The starting design is an antibody Fv, a heavy and a light variable domain, and it has no reliably predicted way of sitting on its target, a nucleotidyltransferase from Bacillota. Every structure here, and every gain, loss or tie, is a computational estimate rather than a measurement.

The target sequence, possibly one domain of the protein: MSEAKLRQSVASLGRALGRLDEALREPDTNPLAIDGTIQRFEFAIELLWKTLKRVLEHEGIQTRTPREALREAYQAGW

The starting design: VH: EVQLVQSGAEVKKPGESLKISCKGSGYSFADYGISWVRQMPGKGLEWMGFIYPYLDFTNYAPSFQGQVTISADKSISTAYLQWSSLKASDTAMYYCARDRFIGGVRALDSWGQGTLVTVSS VL: DIQMTQSPSSLSASVGDRVTITCRASQSIDNYLAWYQQKPGKAPKLLIYAASSLQSGVPSRFSGSGSGTDFTLTISSLQPEDFATYYCQQSISESLTFGQGTKVEIK

This is the structural model for those sequences.
Amino acid sequence: MSEAKLRQSVASLGRALGRLDEALREPDTNPLAIDGTIQRFEFAIELLWKTLKRVLEHEGIQTRTPREALREAYQAGW
Amino acid sequence: EVQLVQSGAEVKKPGESLKISCKGSGYSFADYGISWVRQMPGKGLEWMGFIYPYLDFTNYAPSFQGQVTISADKSISTAYLQWSSLKASDTAMYYCARDRFIGGVRALDSWGQGTLVTVSS
Amino acid sequence: DIQMTQSPSSLSASVGDRVTITCRASQSIDNYLAWYQQKPGKAPKLLIYAASSLQSGVPSRFSGSGSGTDFTLTISSLQPEDFATYYCQQSISESLTFGQGTKVEIK
């Protein structure tokens, strides 16, 4: 993965976390808002592990799953 | 009730531009992805790419990168698929689908009715 | 890209038969697999997500199994309305891919 793609991935994660924070500040009275907040959370998780995967691939480590990515990051000393 | 309603069928000539739409209702539109899927006549399903509207985050299948543009207007809960110059090989049915996480895994859980695009001389 | 290969390409079966369709990924996709049904002239419909979880509103005669590279969709007792083409789809990569489809015809 190129450095530019890695940088883009980190930026996207930052924006996703910001959108999640906005959703968590909304009043918990709208069922559609609750569903939307869950999706923002899931998308943020997706971007987090995909960013880990890209960093590990840059280090020459191939991963296929969230658990594998977390395991390899831990073994690499992160 | 989740609904995705697509724009109507199109008959175009090679070289013309086209923008088709997919309007979502019954859910928080901007918080869910929208994927576009092509089905050429008599063929299977091909994932073209997707948008997550709140972030304006797009991702394309390699064969469609640079060939189409996926966009969304959150203010009217609508996603778009756009060609700058149609080819006869673009003749196909185009579906939009809500691309969401269920149990941490993505799935296309609600589909539009499809937009038939015919490109011929 | 991860290639998804379905078997068989088509089959004919009688009402009441147990039908099995397989899907093989070119590399491990854990349980990141969905199954879709498409009837002629209609949009696809989600049947199974996460390899084995039944989507709401889908009849219990449909079930999914497998993980890693080999997956199976089973229809325990085929019904006339199950005449359709079935697609698997992986979602572990950034570029989603479908299998080529399996057409099920009712004898």

Numbering runs sequentially along each chain. Antibody residues are marked heavy or light, and all others belong to the target.

## Step 1: heavy 28 and 100

How do S to G at heavy position 28 and R to E at heavy position 100 affect the bound state? They are predicted to destabilise it.

One swap removes a side chain from CDR-H1 and the other reverses a charge in CDR-H3. Neither design settles convincingly on the target, so contacts cannot explain the drop. The starting design remains the current lead.

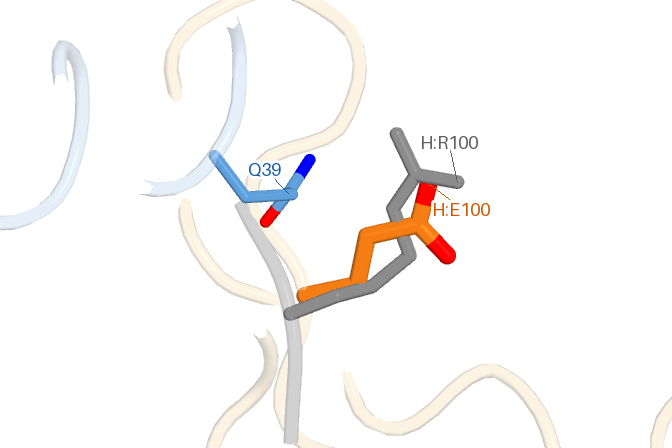
R to E at heavy position 100 beside target Q39, with the old side chain gray, the new one orange and target residues blue. Dashes in these pictures mark polar contacts in a single prediction; the discussion ignores those that don't recur across predictions.

## Step 2: heavy 28 and 104

Could S to T at heavy position 28, with G to F at heavy position 104, boost binding? Yes, the prediction improves.

A credible pose now appears. Heavy T28 hydrogen bonds to the backbone of L32. In CDR-H3, heavy F104 lies against F41, E42 and I45, and its backbone hydrogen bonds to E42. A phenyl ring can cover greasy helix surface that glycine cannot, though this step does not separate the swaps. Both enter the current lead.

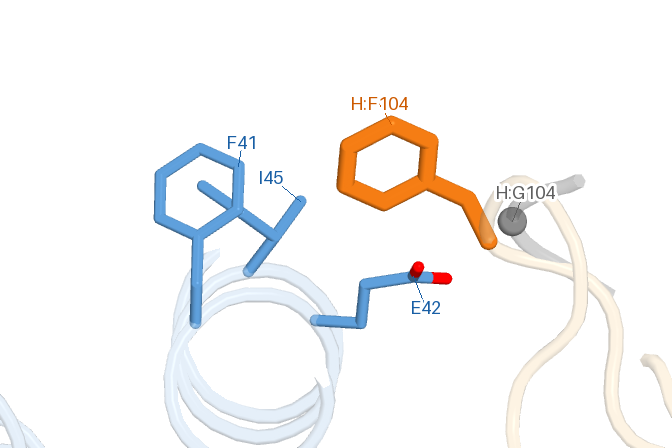
G to F at heavy position 104, with target F41, E42 and I45.

## Step 3: heavy 54 and 102

Does Y to F at heavy position 54, with I to R at heavy position 102, improve binding? No, the computed effect is roughly neutral.

In CDR-H2, heavy F54 keeps the tyrosine's packing against R19 and R40 but gives up its hydrogen bond to R40, which may therefore matter little. Heavy R102 only grazes E42, as the isoleucine did, and forms no salt bridge. Heavy G103 loses its backbone hydrogen bond to E42. Neither swap is kept.

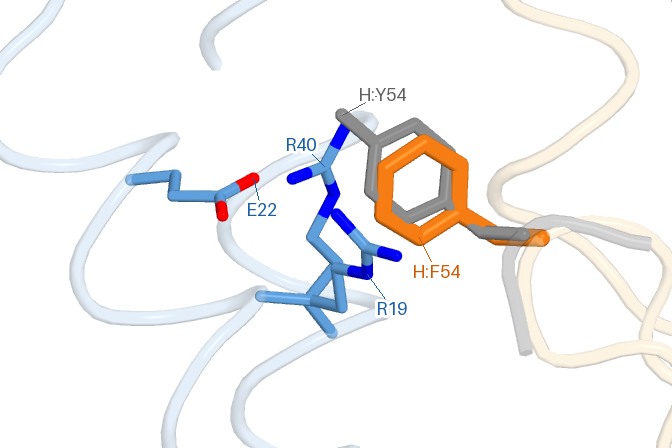
Y to F at heavy position 54, with target R19, E22 and R40.

## Step 4: light 32 and 93

Should Y to F at light position 32 and S to A at light position 93 be avoided? Not necessarily, since predicted binding stays level.

Each swap removes a hydroxyl. Either ring at light 32, in CDR-L1, rests on P66, and either small residue at light 93, in CDR-L3, merely brushes K50. The hydroxyls seem dispensable, and the current lead is unchanged.

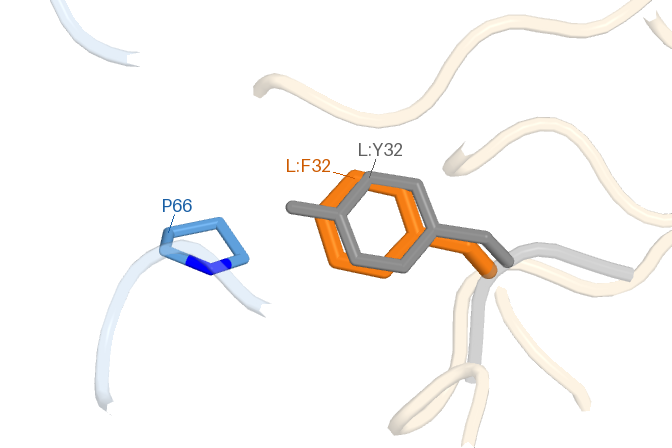
Y to F at light position 32, with target P66.

## Step 5: heavy 55 and 100, light 92

Should a variant with L to E at heavy position 55, R to L at heavy position 100 and I to V at light position 92 bind worse than the current lead? Yes, it is expected to.

The pose becomes unreliable. Previously, heavy L55 nestled among R15, A16, R19 and F43, light I92 touched W49 and T65, and heavy R100 skimmed Q39. Burying a carboxylate in the leucine's place could be costly even with arginines nearby, but any of the swaps might contribute. All are dropped.

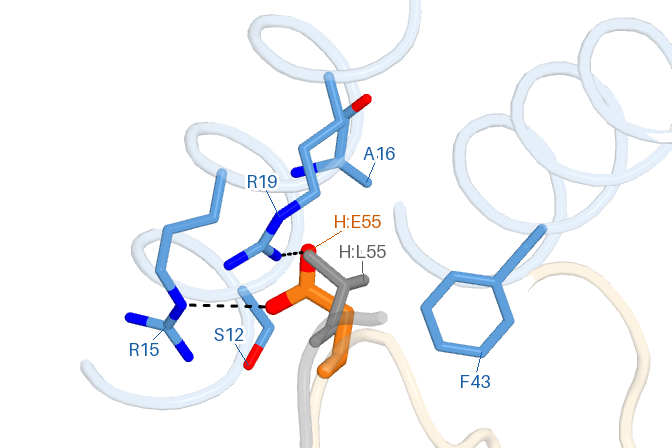
L to E at heavy position 55, with target S12, R15, A16, R19 and F43.

## Step 6: heavy 55 and light 93

Any binding penalty from L to I at heavy position 55 and S to D at light position 93? None is predicted, and no bonus either.

Heavy I55, similar to leucine in size and greasiness, keeps the same neighbours and adds a backbone hydrogen bond with R15. Light D93 stays at the fringe of K50 without forming a salt bridge. The current lead stands.

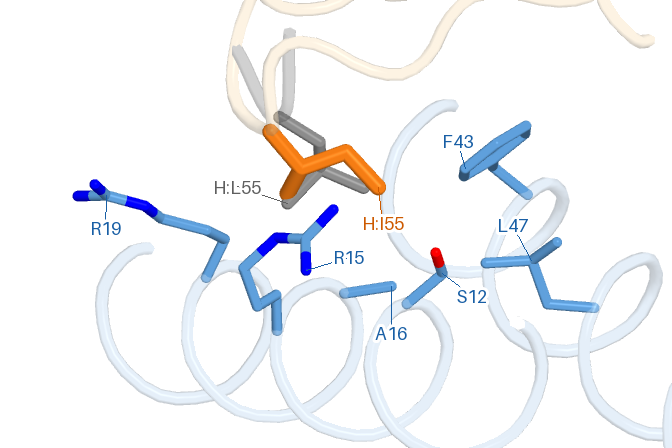
L to I at heavy position 55, with target residues including R15, A16, R19 and F43.

## Step 7: heavy 55

What does L to Y at heavy position 55 do to the bound state? It destabilises the modelled complex.

This swap alone leaves the antibody without a dependable pose. The space among R15, A16, R19 and F43 accepts leucine or isoleucine, so a long, rigid ring with a polar tip is probably a poor fit. Leucine stays.

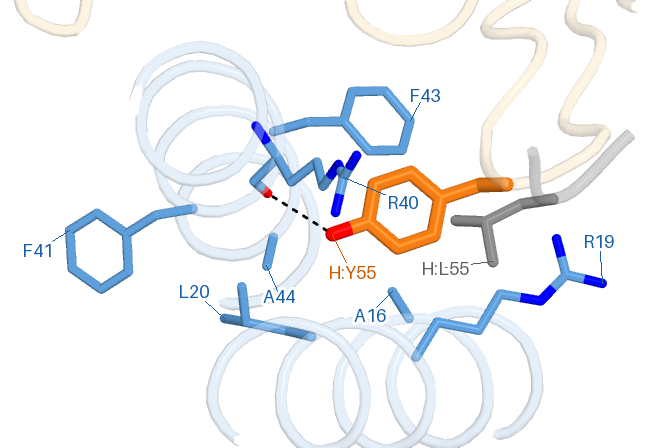
L to Y at heavy position 55, with target residues including A16, R19, R40 and F43.

## Step 8: heavy 55, light 32 and 94

Could L to I at heavy position 55, Y to R at light position 32 and E to W at light position 94 boost binding? Yes, together they are predicted to.

Heavy I55 repeats its contacts from step 6. Light R32 trades packing on P66 for a salt bridge with E46, though it comes close to the like charge of K50. Light E94 touched K50 and paired with R54, whereas light W94 spreads its broad ring across F43, E46, L47 and K50. Meanwhile, heavy F50 leaves F43, and light D30 loses a salt bridge to R67.

Step 6 hints that the gain comes from the light chain, but no swap is isolated. All three join the current lead.

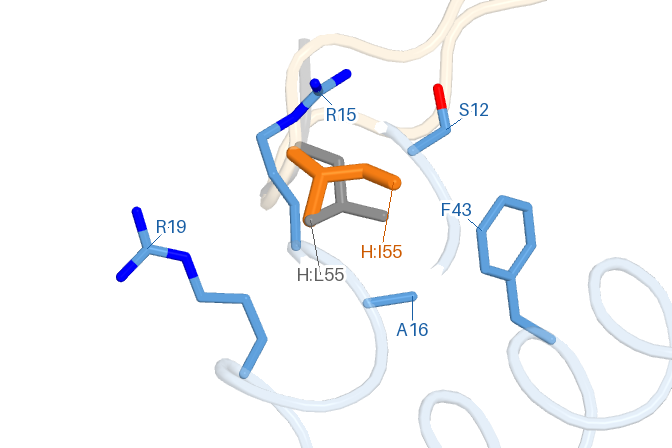
L to I at heavy position 55, with target S12, R15, A16, R19 and F43.

## Step 9: heavy 31 and 32, light 27

Do D to L at heavy position 31, Y to I at heavy position 32 and Q to D at light position 27 improve binding? No, the prediction worsens.

Heavy L31 still touches G36 and R40 but cannot keep the aspartate's salt bridge to R40. Heavy I32 hardly reaches Q39, where the tyrosine packed, and heavy T28 loses its bond to L32. These CDR-H1 losses seem to outweigh the gains, which include a salt bridge from light D27 to R64. The swaps are discarded.

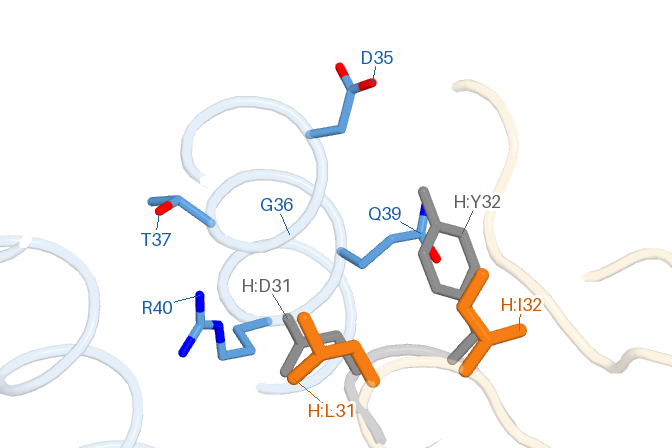
D to L at heavy position 31 and Y to I at heavy position 32, with target residues including G36, Q39 and R40.

## Step 10: heavy 27 and 103, light 92

Should we avoid Y to W at heavy position 27, G to L at heavy position 103 and I to A at light position 92? Not necessarily, as the set is computed to be neutral.

Heavy W27 stays peripheral to L32, like the tyrosine. Heavy L103 and light A92 preserve backbone hydrogen bonds to E42 and K50 respectively, which need no particular side chain. The alanine gives up packing on W49 and T65, and light Q27 leaves R64, at no evident net cost. Nothing is carried forward.

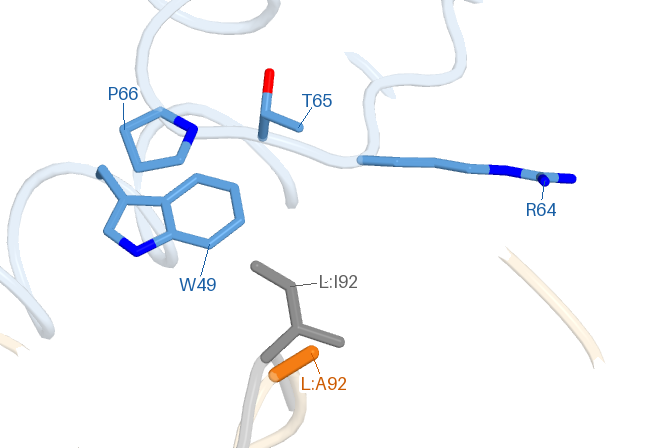
I to A at light position 92, with target W49, R64, T65 and P66.

## Step 11: heavy 54

Should Y to I at heavy position 54 bind worse than the current lead? No, it is expected to bind better.

Heavy I54 still packs against R19 and R40, without the tyrosine's hydrogen bond, and heavy F50 regains contact with F43. Phenylalanine also lacked that bond in step 3 and brought no gain in that pairing. The advantage may therefore be shape, with a compact side chain fitting better against the arginines' hydrocarbon stems. This becomes the current lead.

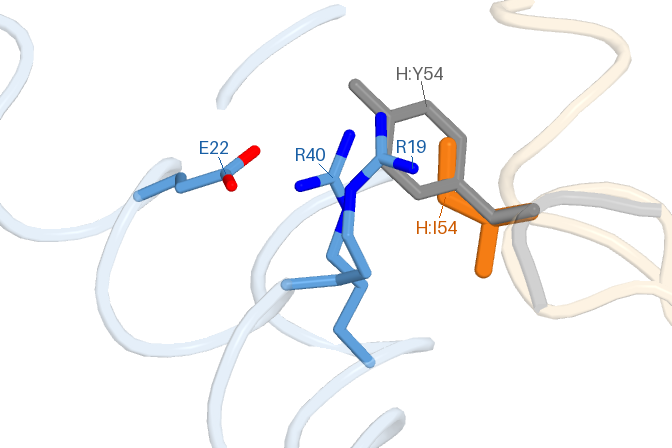
Y to I at heavy position 54, with target R19, E22 and R40.

## Step 12: light 92

Any penalty from I to V at light position 92? The model shows neither penalty nor bonus.

The shorter valine loses contact with W49 but retains the backbone hydrogen bond to K50, while light R32 moves near that lysine's like charge. As in step 10, side-chain packing here appears to count for little. Isoleucine stays.

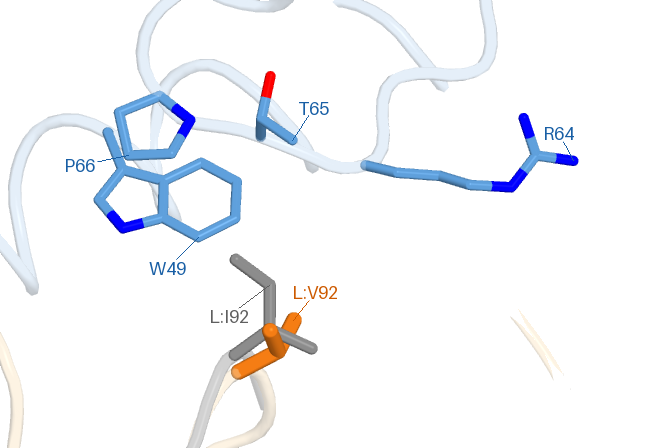
I to V at light position 92, with target W49, R64, T65 and P66.

## Step 13: heavy 104

How does F to T at heavy position 104 affect the bound state? It is predicted to destabilise it severely.

Small, polar threonine only glances off E42, giving up the ring's packing on F41, E42 and I45. Heavy 103 and 104 both lose their backbone bonds to E42. Farther away, heavy D31 loses packing on R40 and heavy I55 on R19, and new contacts with D35 and Q39 do not compensate. The phenylalanine apparently anchors the wider interface, and it is retained.

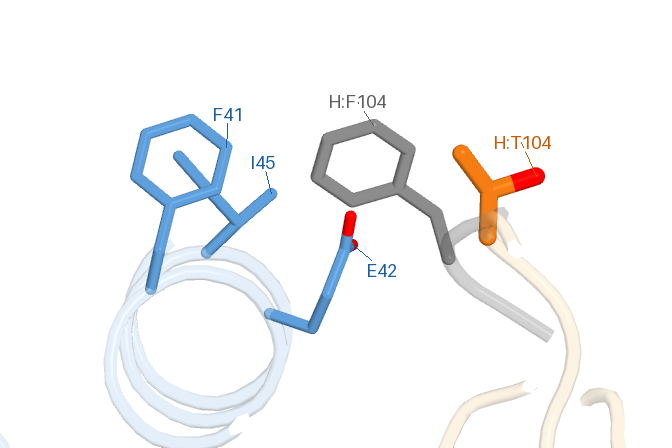
F to T at heavy position 104, with target F41, E42 and I45.

## Step 14: heavy 54 and 57

Could I to D at heavy position 54 and F to Q at heavy position 57 boost binding? No, predicted binding falls.

Heavy D54 forms salt bridges with R19 and R40. Heavy Q57 hydrogen bonds to S12 but abandons the phenylalanine's packing on S12 and F43. Heavy I55 also loses its bond to R15 and its contact with R19, and light R32 its bridge to E46. Polar groups must shed water to pair up, so the new bonds may not repay the lost packing. Neither swap is adopted.

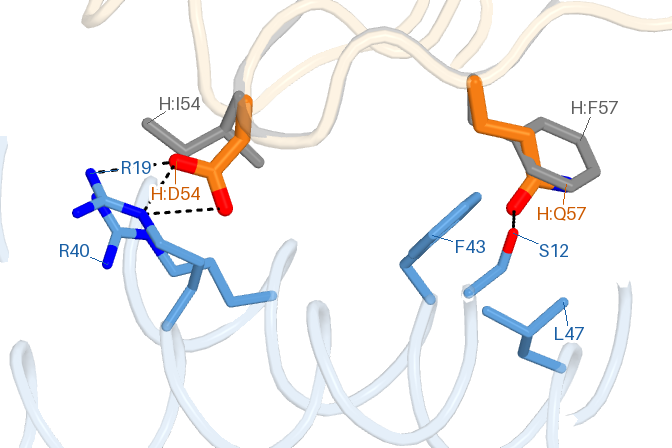
I to D at heavy position 54 and F to Q at heavy position 57, with target residues including S12, R19, R40 and F43.

## Step 15: heavy 28 and 103, light 94

Do T to S at heavy position 28, G to E at heavy position 103 and W to D at light position 94 improve binding? No, the prediction is about the same.

Heavy S28 loses the hydrogen bond to L32, and heavy E103 the one to E42. Light D94 exchanges the tryptophan's broad packing for salt bridges with K50 and R54, and light I92 regains T65. The charge pairs may offset the losses, suggesting that this patch accepts more than one chemistry. The current lead holds.

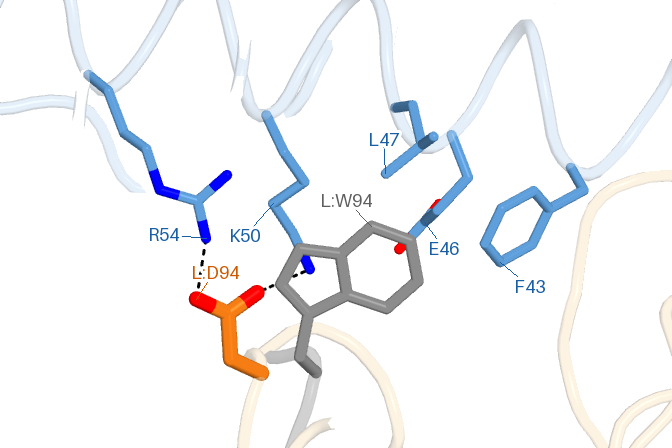
W to D at light position 94, with target F43, E46, L47, K50 and R54.

## What the target wants

The best design overall comes from step 11, carrying heavy T28, I54, I55 and F104 with light R32 and W94. It is predicted to bind far better than the start, with moderate confidence in the interface.

Its sequence: VH: EVQLVQSGAEVKKPGESLKISCKGSGYTFADYGISWVRQMPGKGLEWMGFIYPIIDFTNYAPSFQGQVTISADKSISTAYLQWSSLKASDTAMYYCARDRFIGFVRALDSWGQGTLVTVSS VL: DIQMTQSPSSLSASVGDRVTITCRASQSIDNRLAWYQQKPGKAPKLLIYAASSLQSGVPSRFSGSGSGTDFTLTISSLQPEDFATYYCQQSISWSLTFGQGTKVEIK

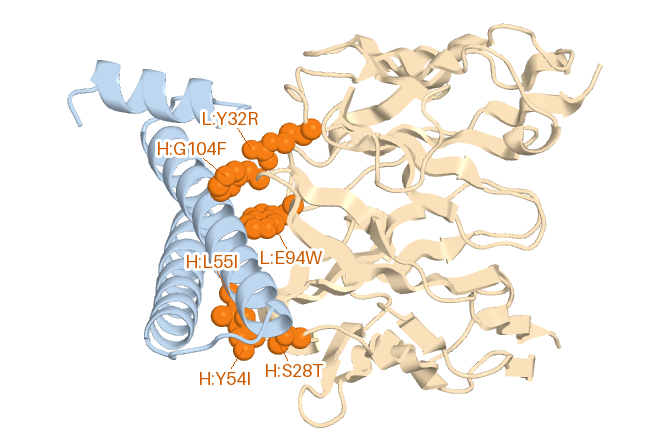
The whole final complex, with the target pale blue, the antibody pale orange and side chains that differ from the start as orange spheres.

Above all, the predictions favor hydrophobic cover on the target's helices. Heavy F104 on F41, E42 and I45 is the clearest anchor. Heavy 54 does best with isoleucine against R19 and R40, and heavy 55 suits isoleucine or leucine. Target F43 gathers aromatic partners in heavy F50, Y52, F57 and F101 and light W94.

Around this core, the favored design pairs heavy D31 with R40 and light R32 with E46, and rests heavy Y32 on Q39, though these were only tested in combinations. Light 92 and 93 and heavy 27, 102 and 103 look tolerant, and light 94 may accept either a large ring or an acid.

The predictions argue against threonine at heavy 104 and tyrosine at heavy 55. Less directly, they disfavor trading CDR-H2's hydrophobic side chains for acidic or polar ones, even where the target's arginines offer salt bridges.